The target is an NlpC/P60 domain-containing protein, from a family best known for cutting peptides in bacterial cell walls. Its binding site is built largely from loops and helical segments, and offers a tryptophan, some smaller hydrophobic side chains, several serines and a scattering of positive charges.

The target sequence: MLNSLKKEDRERLAREEAARESKILNESKKYAQSYKGDNTRGSIALKYALAQVGDVYVWAAAGPTRWDCSGLTMRSFQKAGVSLPHSSRIQVKYRKNIPASSLKPGDLLFFGKPISHVSIYMGGGKMVQAPRPGKRVEVVKFVKMFGKKPFVGARRLQ

The starting design, a 91-residue minibinder: MADELSPEVRALVSRLRRRLERSMRRHLDRYIREGGRPEVAKRLIEELAEEAHDFVEELDDELEESGLAEYGDFIKAQGKALLGEFERILQ

In silico complex, binder last:
């Protein structure tokens, strides 16, 4: 129970969380710097999103220095000449589903039942995202679960 | 002078306010029991922001189906303002 935790234990847990988040940010910057890409719309959008690594998550934000999940994807694809609305629930309605076995860099990945999160597949089993309040734009491993939100589909915007 | 919003948009704003007020009330009891500590307040606001995000995404579906998609940014702005009110209450 939280009431049974001493002040020292709470402070230790906070330091451990901060260290984990710092590690994710440092690794995200390394992945972002290593991405080469090509001239496809997906690669252009992905390069833009990767340049935002470290920007703060703010709900309902769409840049230039603060983002929510669908604001990041909307602005990234705007740079690639593709217009998207600021809503993951509406973004999933664009184009046909892409099977997970066929993912390519730049594909949008959708999570939640109902859908409430979107990220951009980076290739190599990784994705870039503005994940949630209290976090920053990051590169993490793509797994078929984002917190408690299951992966439900992918879309390719060409 | 701002023109009147359509009844449908006003109803969605009211649903958003009621949903977030109910969620805030639920979390406030926990915040008080846990001594009103700043780290609890921060976590509560982050949870409310995530709930607001998920709920506004549902409202975006309703706006699109009703031909009112142009109001999506307005609904987000209302939610953001309401969340700011809650954050100030916890100061």
């Amino acid at each position: 129970m939280l009431n049974s935790l001493k002040k020292e234990d709470r402070e230790r847990l906070a330091r451990e969380e901060a260290a984990r988040e710092s590690k994710i940010l440092n690794e995200s910057k390394k992945y972002a710097q290593s991405y080469k890409g090509d001239n496809t719309r997906g690669s252009i959008a992905l390069k833009y999103a990767l340049a935002q690594v470290g920007d703060v998550y703010v709900w309902a934000a769409a840049g230039p220095t603060r983002w929510d999940c669908s604001g990041l994807t909307m602005r990234s694809f705007q740079k690639a000449g593709v217009s998207l609305p600021h809503s993951s629930r509406i973004q999933v309605k664009y184009r046909k589903n892409i099977p997970a076995s066929s993912l390519k860099p730049g594909d949008l990945l959708f999570f939640g039942k109902p859908i409430s999160h979107v990220s951009i597949y980076m290739g190599g089993g990784k994705m870039v995202q503005a994940p949630r309040p209290g976090k920053r734009v990051e590169v993490v491993k793509f797994v078929k679960m984002f917190g408690k939100k299951p992966f439900v589909g992918a879309r390719r915007l060409q | 002078m701002a023109d009147e919003l359509s009844p449908e948009v006003r109803a969605l704003v009211s649903r958003l306010r009621r949903r977030l007020e109910r969620s805030m009330r639920r979390h406030l009891d926990r915040y008080i029991r846990e001594g009103g500590r700043p780290e609890v307040a921060k976590r509560l606001i982050e949870e409310l922001a995530e709930e607001a995000h998920d709920f506004v995404e549902e409202l975006d579906d309703e706006l699109e189906e009703s031909g009112l998609a142009e109001y999506g940014d307005f609904i987000k702005a209302q939610g953001k303002a309401l969340l700011g009110e809650f954050e100030r209450i916890l100061q």

Every structure and binding outcome here comes from computation, and none from measurement.

In the starting model, the binder lays its second helix across the site, from the target's P133, past W59, to I90 and K93. Its third helix reaches the target's A60 and H86. Each candidate is made from the current lead, meaning the best design so far, and is judged against it.

The short version for the first candidate, E46Y: better predicted binding. The binder's glutamate, on helix 2, rests against the target's P133 and G134, and tyrosine keeps the same partners. Neither offers a charge for glutamate to pair with, so an aromatic ring plausibly suits this stretch of loop better. E46Y is carried forward.

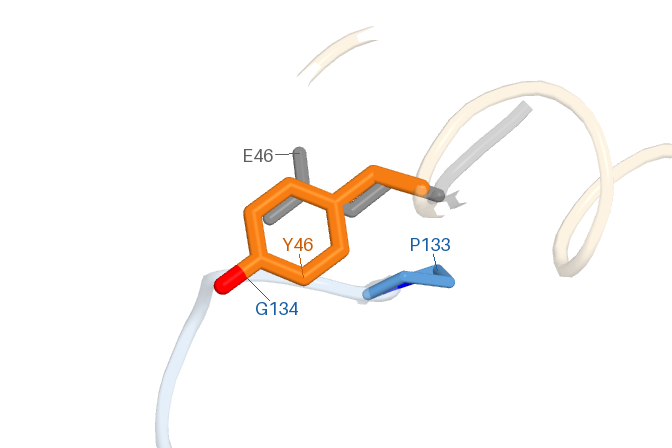
E46Y beside the target's P133 and G134, with the old side chain in gray, the new one in orange and target residues in blue. The close-ups each come from a single predicted structure, whose polar contacts are dashed; the text goes by what most predictions agree on, which may be fewer bonds.

The A69L change is predicted to help binding a great deal. Alanine at this spot on helix 3 has no lasting contact with the target, whereas leucine reaches the target's I90. The longer side chain probably covers hydrophobic surface that a methyl group cannot. The current lead now carries E46Y+A69L.

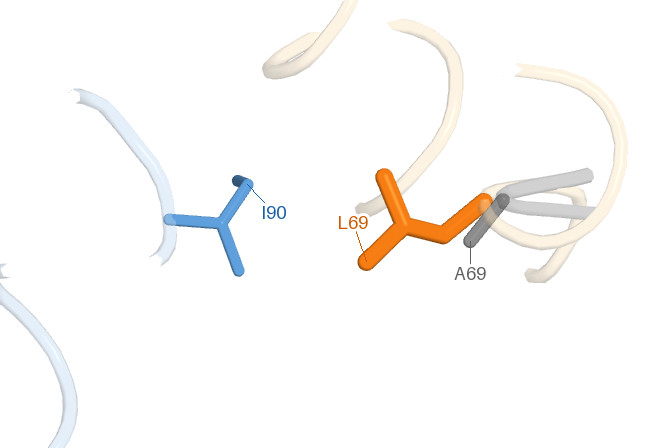
A69L with the target's I90.

Following R37E+E57Q, this binder is expected to bind the target much more weakly. The binder's R37, in a loop, sits near the like charge of the target's R10, and its replacement finds no steady partner. On helix 2, E57 hydrogen bonds to the target's S88 side chain and the backbone of S88 and R89. Glutamine keeps those bonds and adds one to the target's S87, but packs less extensively. A charged carboxylate may suit this polar niche better than an amide, though the effects of the two edits cannot be separated.

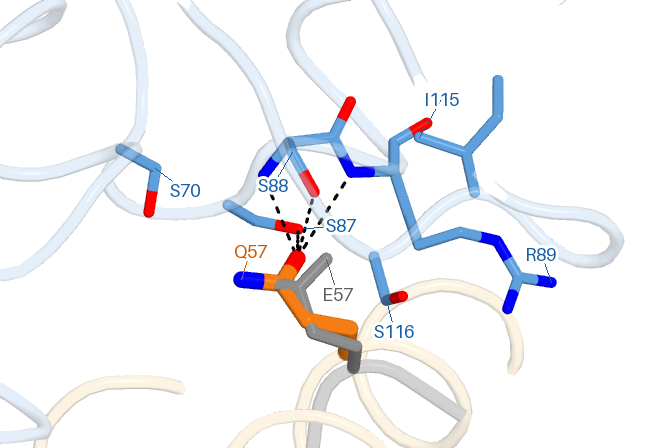
E57Q among the target's S87, S88, R89 and S116.

For E57G+K80F, the short version is much worse predicted binding. Glycine gives up the hydrogen bonds of the binder's E57 and only grazes the target's R89. On helix 3, K80 lies against the target's W59 and A60, while phenylalanine meets V58 instead. The binder's D60 and L69 also lose the target's I90, and its D61 stops packing against R89. Either edit could be behind this wider loosening.

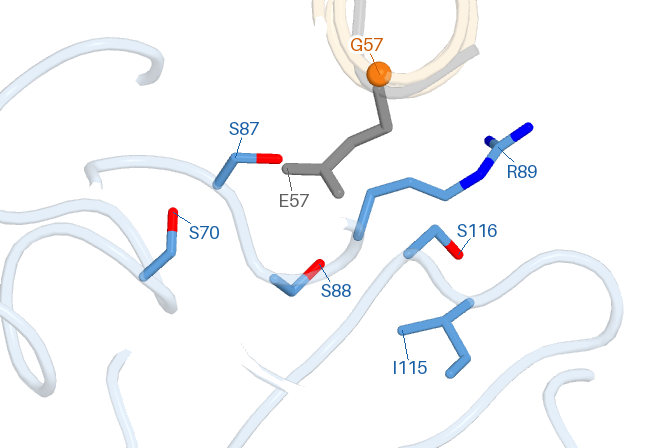
E57G with the target's S87, S88, R89 and S116.

The H53V change hurts modelled binding badly. The binder's H53, midway along helix 2, nestles against the target's W59 and S116 and hydrogen bonds to the S116 backbone. With valine, the binder cannot be placed reliably on the target, so there are no new contacts to read. A short, branched side chain presumably replaces neither the ring's packing nor its hydrogen bond.

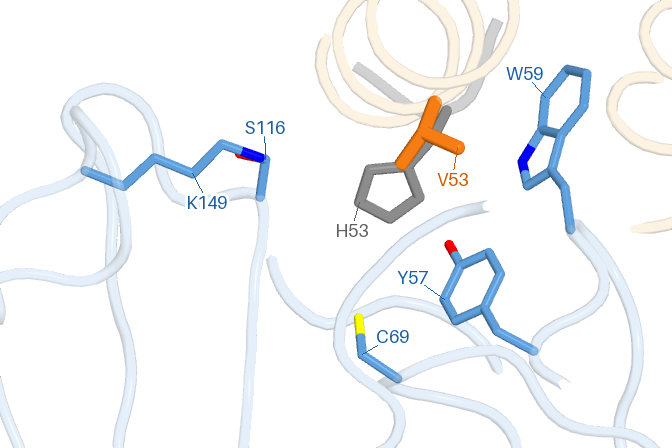
H53V near the target's Y57, W59 and S116.

Following L69H, predicted binding is far weaker. The leucine on helix 3 leans on the target's I90, but histidine holds no steady contact. Elsewhere, the binder's E34 picks up the target's N3, and its E50 slips off P133. Like the original alanine, the more polar histidine fails to engage I90, which supports the idea that this hydrophobic contact matters.

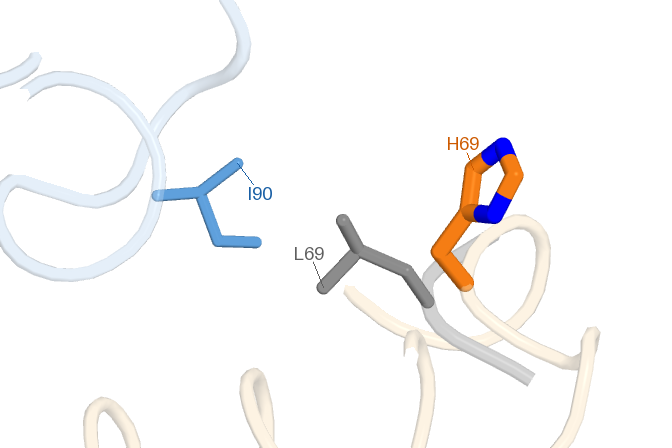
L69H next to the target's I90.

The short version for K76M: expect much worse binding. The binder's lysine, on helix 3, lies along the target's A60 and H86 and donates a hydrogen bond to the H86 backbone. Methionine keeps that packing and adds the target's W59, although the binder's K80 loses its own contact with that ring. The likely lesson is that a greasy chain of similar length cannot stand in for a charged, hydrogen-bonding tip.

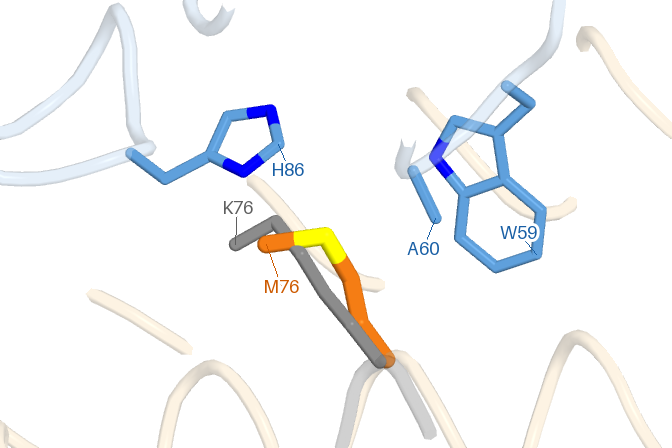
K76M with the target's W59, A60 and H86.

The E50W+L69V change is predicted to hurt binding severely. In the current lead, E50 on helix 2 forms a salt bridge with the target's R132 and touches P133, while L69 on helix 3 covers the target's I90. The edited binder has no dependable modelled position. Tryptophan may be too bulky, or valine too short, but this candidate cannot tell us which.

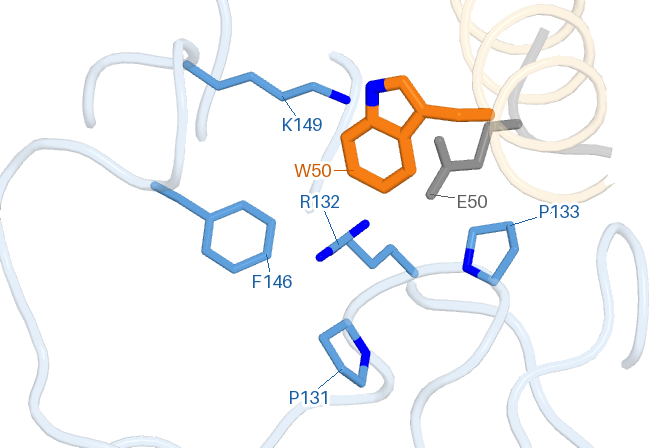
E50W near the target's R132, P133 and K149.

With K76W+K80S, the binder is expected to hold the target much more weakly. Both helix 3 lysines touch the target's A60, with K76 also bonding to the target's H86 backbone and K80 resting on its W59. After the edits, the model settles on no trustworthy arrangement. Losing the tip of K76 would fit the methionine result, though shortening K80 may also contribute.

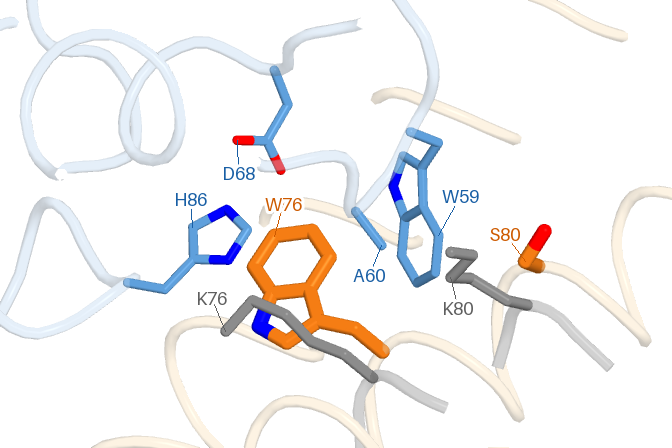
K76W+K80S with the target's W59, A60, D68 and H86.

In short, E64Y+K76R gives better predicted binding. On helix 2, E64 touches the target's I90 and forms a salt bridge with K93. Tyrosine gives up the charge pair and lies against both residues. On helix 3, arginine retains the contact with the target's A60 and the hydrogen bond to the H86 backbone, though it no longer packs against H86. The gain could come from the aromatic ring, the arginine or both, and both join the current lead.

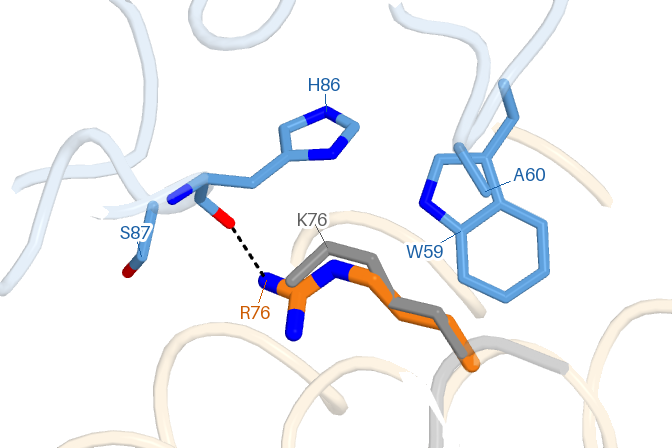
K76R beside the target's W59, A60, H86 and S87.

The D61Q+R76I change sharply reduces predicted binding. The binder's D61, on helix 2, forms salt bridges with the target's R89 and K93, and its R76 bonds to the target's H86 backbone. Glutamine has no charge for the first job, and isoleucine has no side-chain donor for the second. Either loss might account for the result, but the new complex is too uncertain to inspect.

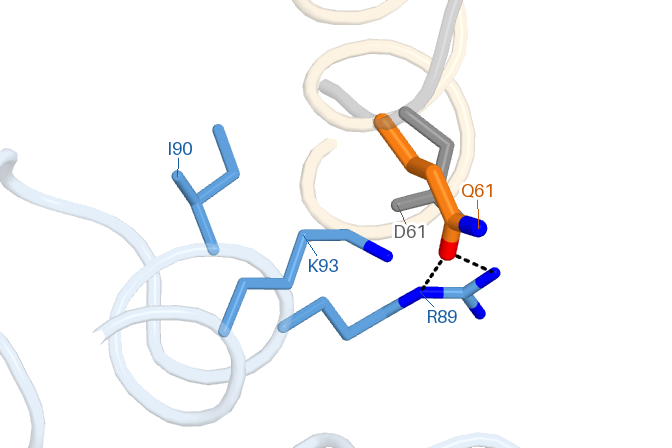
D61Q with the target's R89, I90 and K93.

Following D54E+D61E, this binder is predicted to bind the target more strongly. Each edit lengthens an acidic side chain on helix 2 by one carbon. Position 54 keeps its hydrogen bond to the target's S116 and its salt bridge with K149, and position 61 still pairs with the target's R89 and K93. Meanwhile, the binder's R76 gains packing against H86, and its E57 loses packing against S87. Extra reach may improve the geometry, but the contacts offer no clear explanation. Both edits are kept.

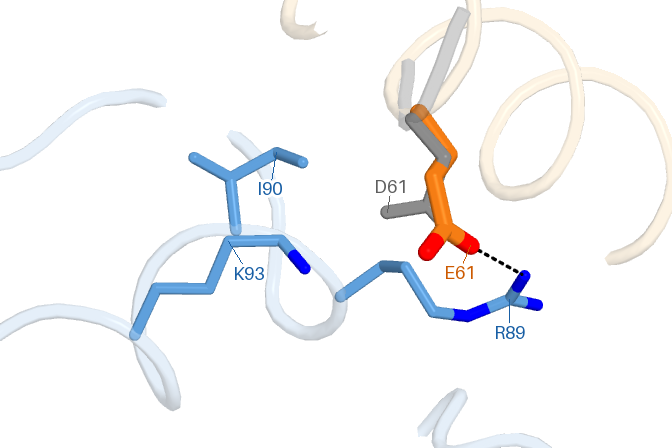
D61E alongside the target's R89, I90 and K93.

The short version for D60N: little or no change in predicted binding. Aspartate on helix 2 hydrogen bonds to the target's S87 and touches both S87 and I90, while asparagine keeps only the S87 packing. Nearby contacts shuffle too: the binder's H53 gains a hydrogen bond to the target's W59, for example, and its E57 loses one to the R89 backbone. The charge at position 60 seems dispensable, but the current lead stays as it is.

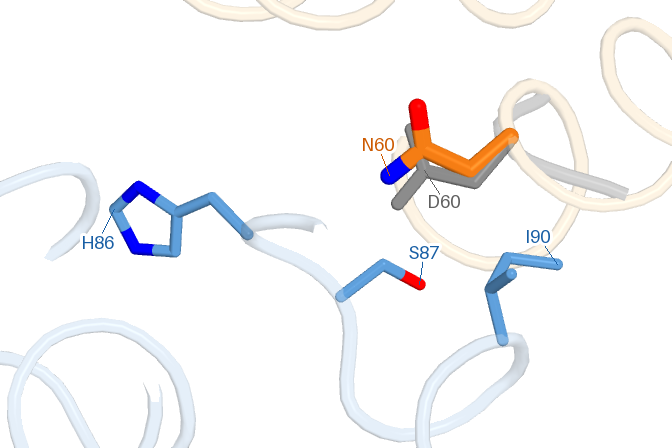
D60N with the target's H86, S87 and I90.

The R76A change is computed to hurt binding heavily. Arginine spans the gap from helix 3 to the target's A60 and H86, whereas alanine merely brushes W59 and A60 and makes no bond to the H86 backbone. The binder's H53, D60 and K80 each lose some packing as well. Together with the methionine result, this suggests that the position needs both length and a hydrogen bond donor.

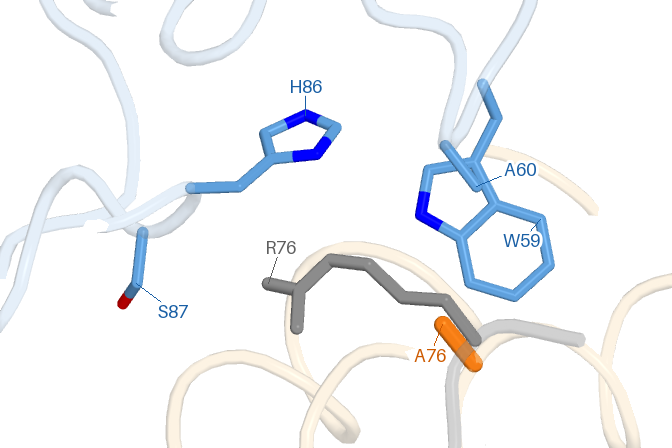
R76A near the target's W59, A60, H86 and S87.

Following E50Q, the binder is expected to bind about as strongly as before. The glutamate on helix 2 pairs with the target's R132 and rests on P133, while glutamine only skims those residues, along with the target's Y57 and K149. That salt bridge apparently adds little, perhaps because water competes well for both charges. The current lead keeps E50.

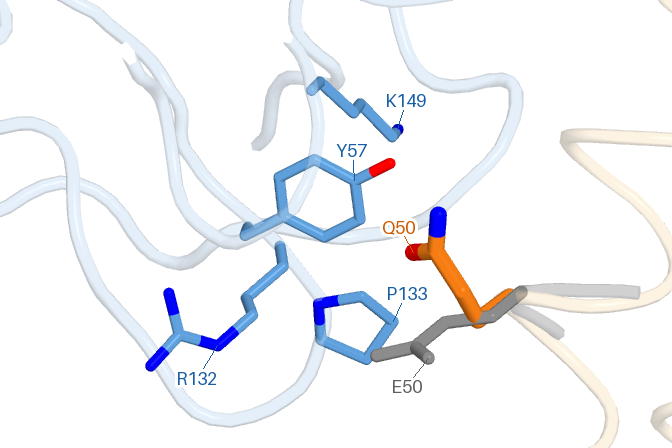
E50Q among the target's Y57, R132, P133 and K149.

For E50L+D60L, the short version is far worse predicted binding. These helix 2 edits remove the groups that pair with the target's R132 and hydrogen bond to its S87, and no reliable bound structure emerges. Since each position tolerates a neutral amide on its own, the trouble may be a branched hydrophobic side chain in polar surroundings, or the loss of both charges at once.

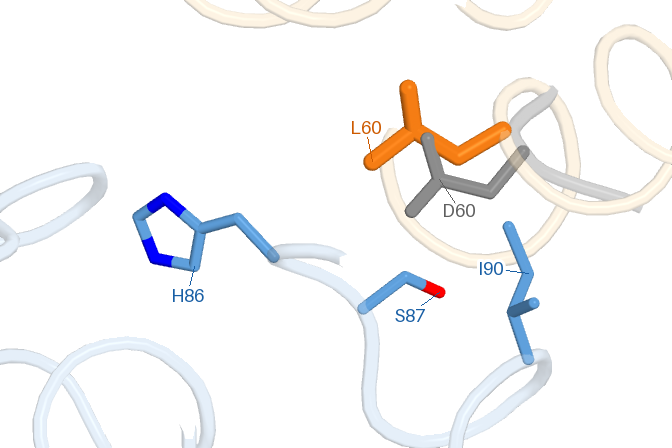
D60L beside the target's H86, S87 and I90.

The best design overall combines E46Y+D54E+D61E+E64Y+A69L+K76R. Its predicted binding is far better than that of the starting design, and its interface is modelled with confidence.

Its sequence: MADELSPEVRALVSRLRRRLERSMRRHLDRYIREGGRPEVAKRLIYELAEEAHEFVEELDEELYESGLLEYGDFIRAQGKALLGEFERILQ

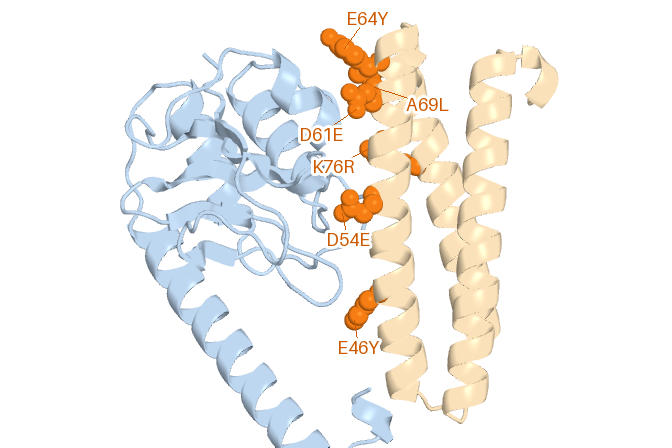
The whole final complex, with the target in pale blue, the binder in pale orange and the side chains that differ from the start as orange spheres.

So what does this target want from a binder? At the center, the predictions favor side chains that hydrogen bond to its backbone: histidine at binder position 53 for the target's S116, and arginine or lysine at 76 for its H86. Glutamate at 57, facing the target's S88 and R89, probably belongs with them, although it is only ever changed alongside another edit. In the final model, the binder's A52, H53, V56, K80 and L83 also gather around the target's W59.

Toward the ends of the interface, the predictions favor hydrophobic packing, with tyrosine at binder position 46 over the target's P133 and G134, and especially leucine at 69 against its I90 and P85. Tyrosine at 64 and glutamates at 54 and 61, the latter two facing the target's positive charges, are supported only as parts of paired edits. Binder positions 50 and 60 each accept a neutral amide.

The predictions argue against valine at 53, a small or polar residue at 69, and a side chain at 76 that cannot reach and bond to the target's backbone. Less specifically, they also disfavor the tested combinations that replace E57, neutralize position 61, or put large hydrophobic residues at 50 and 60.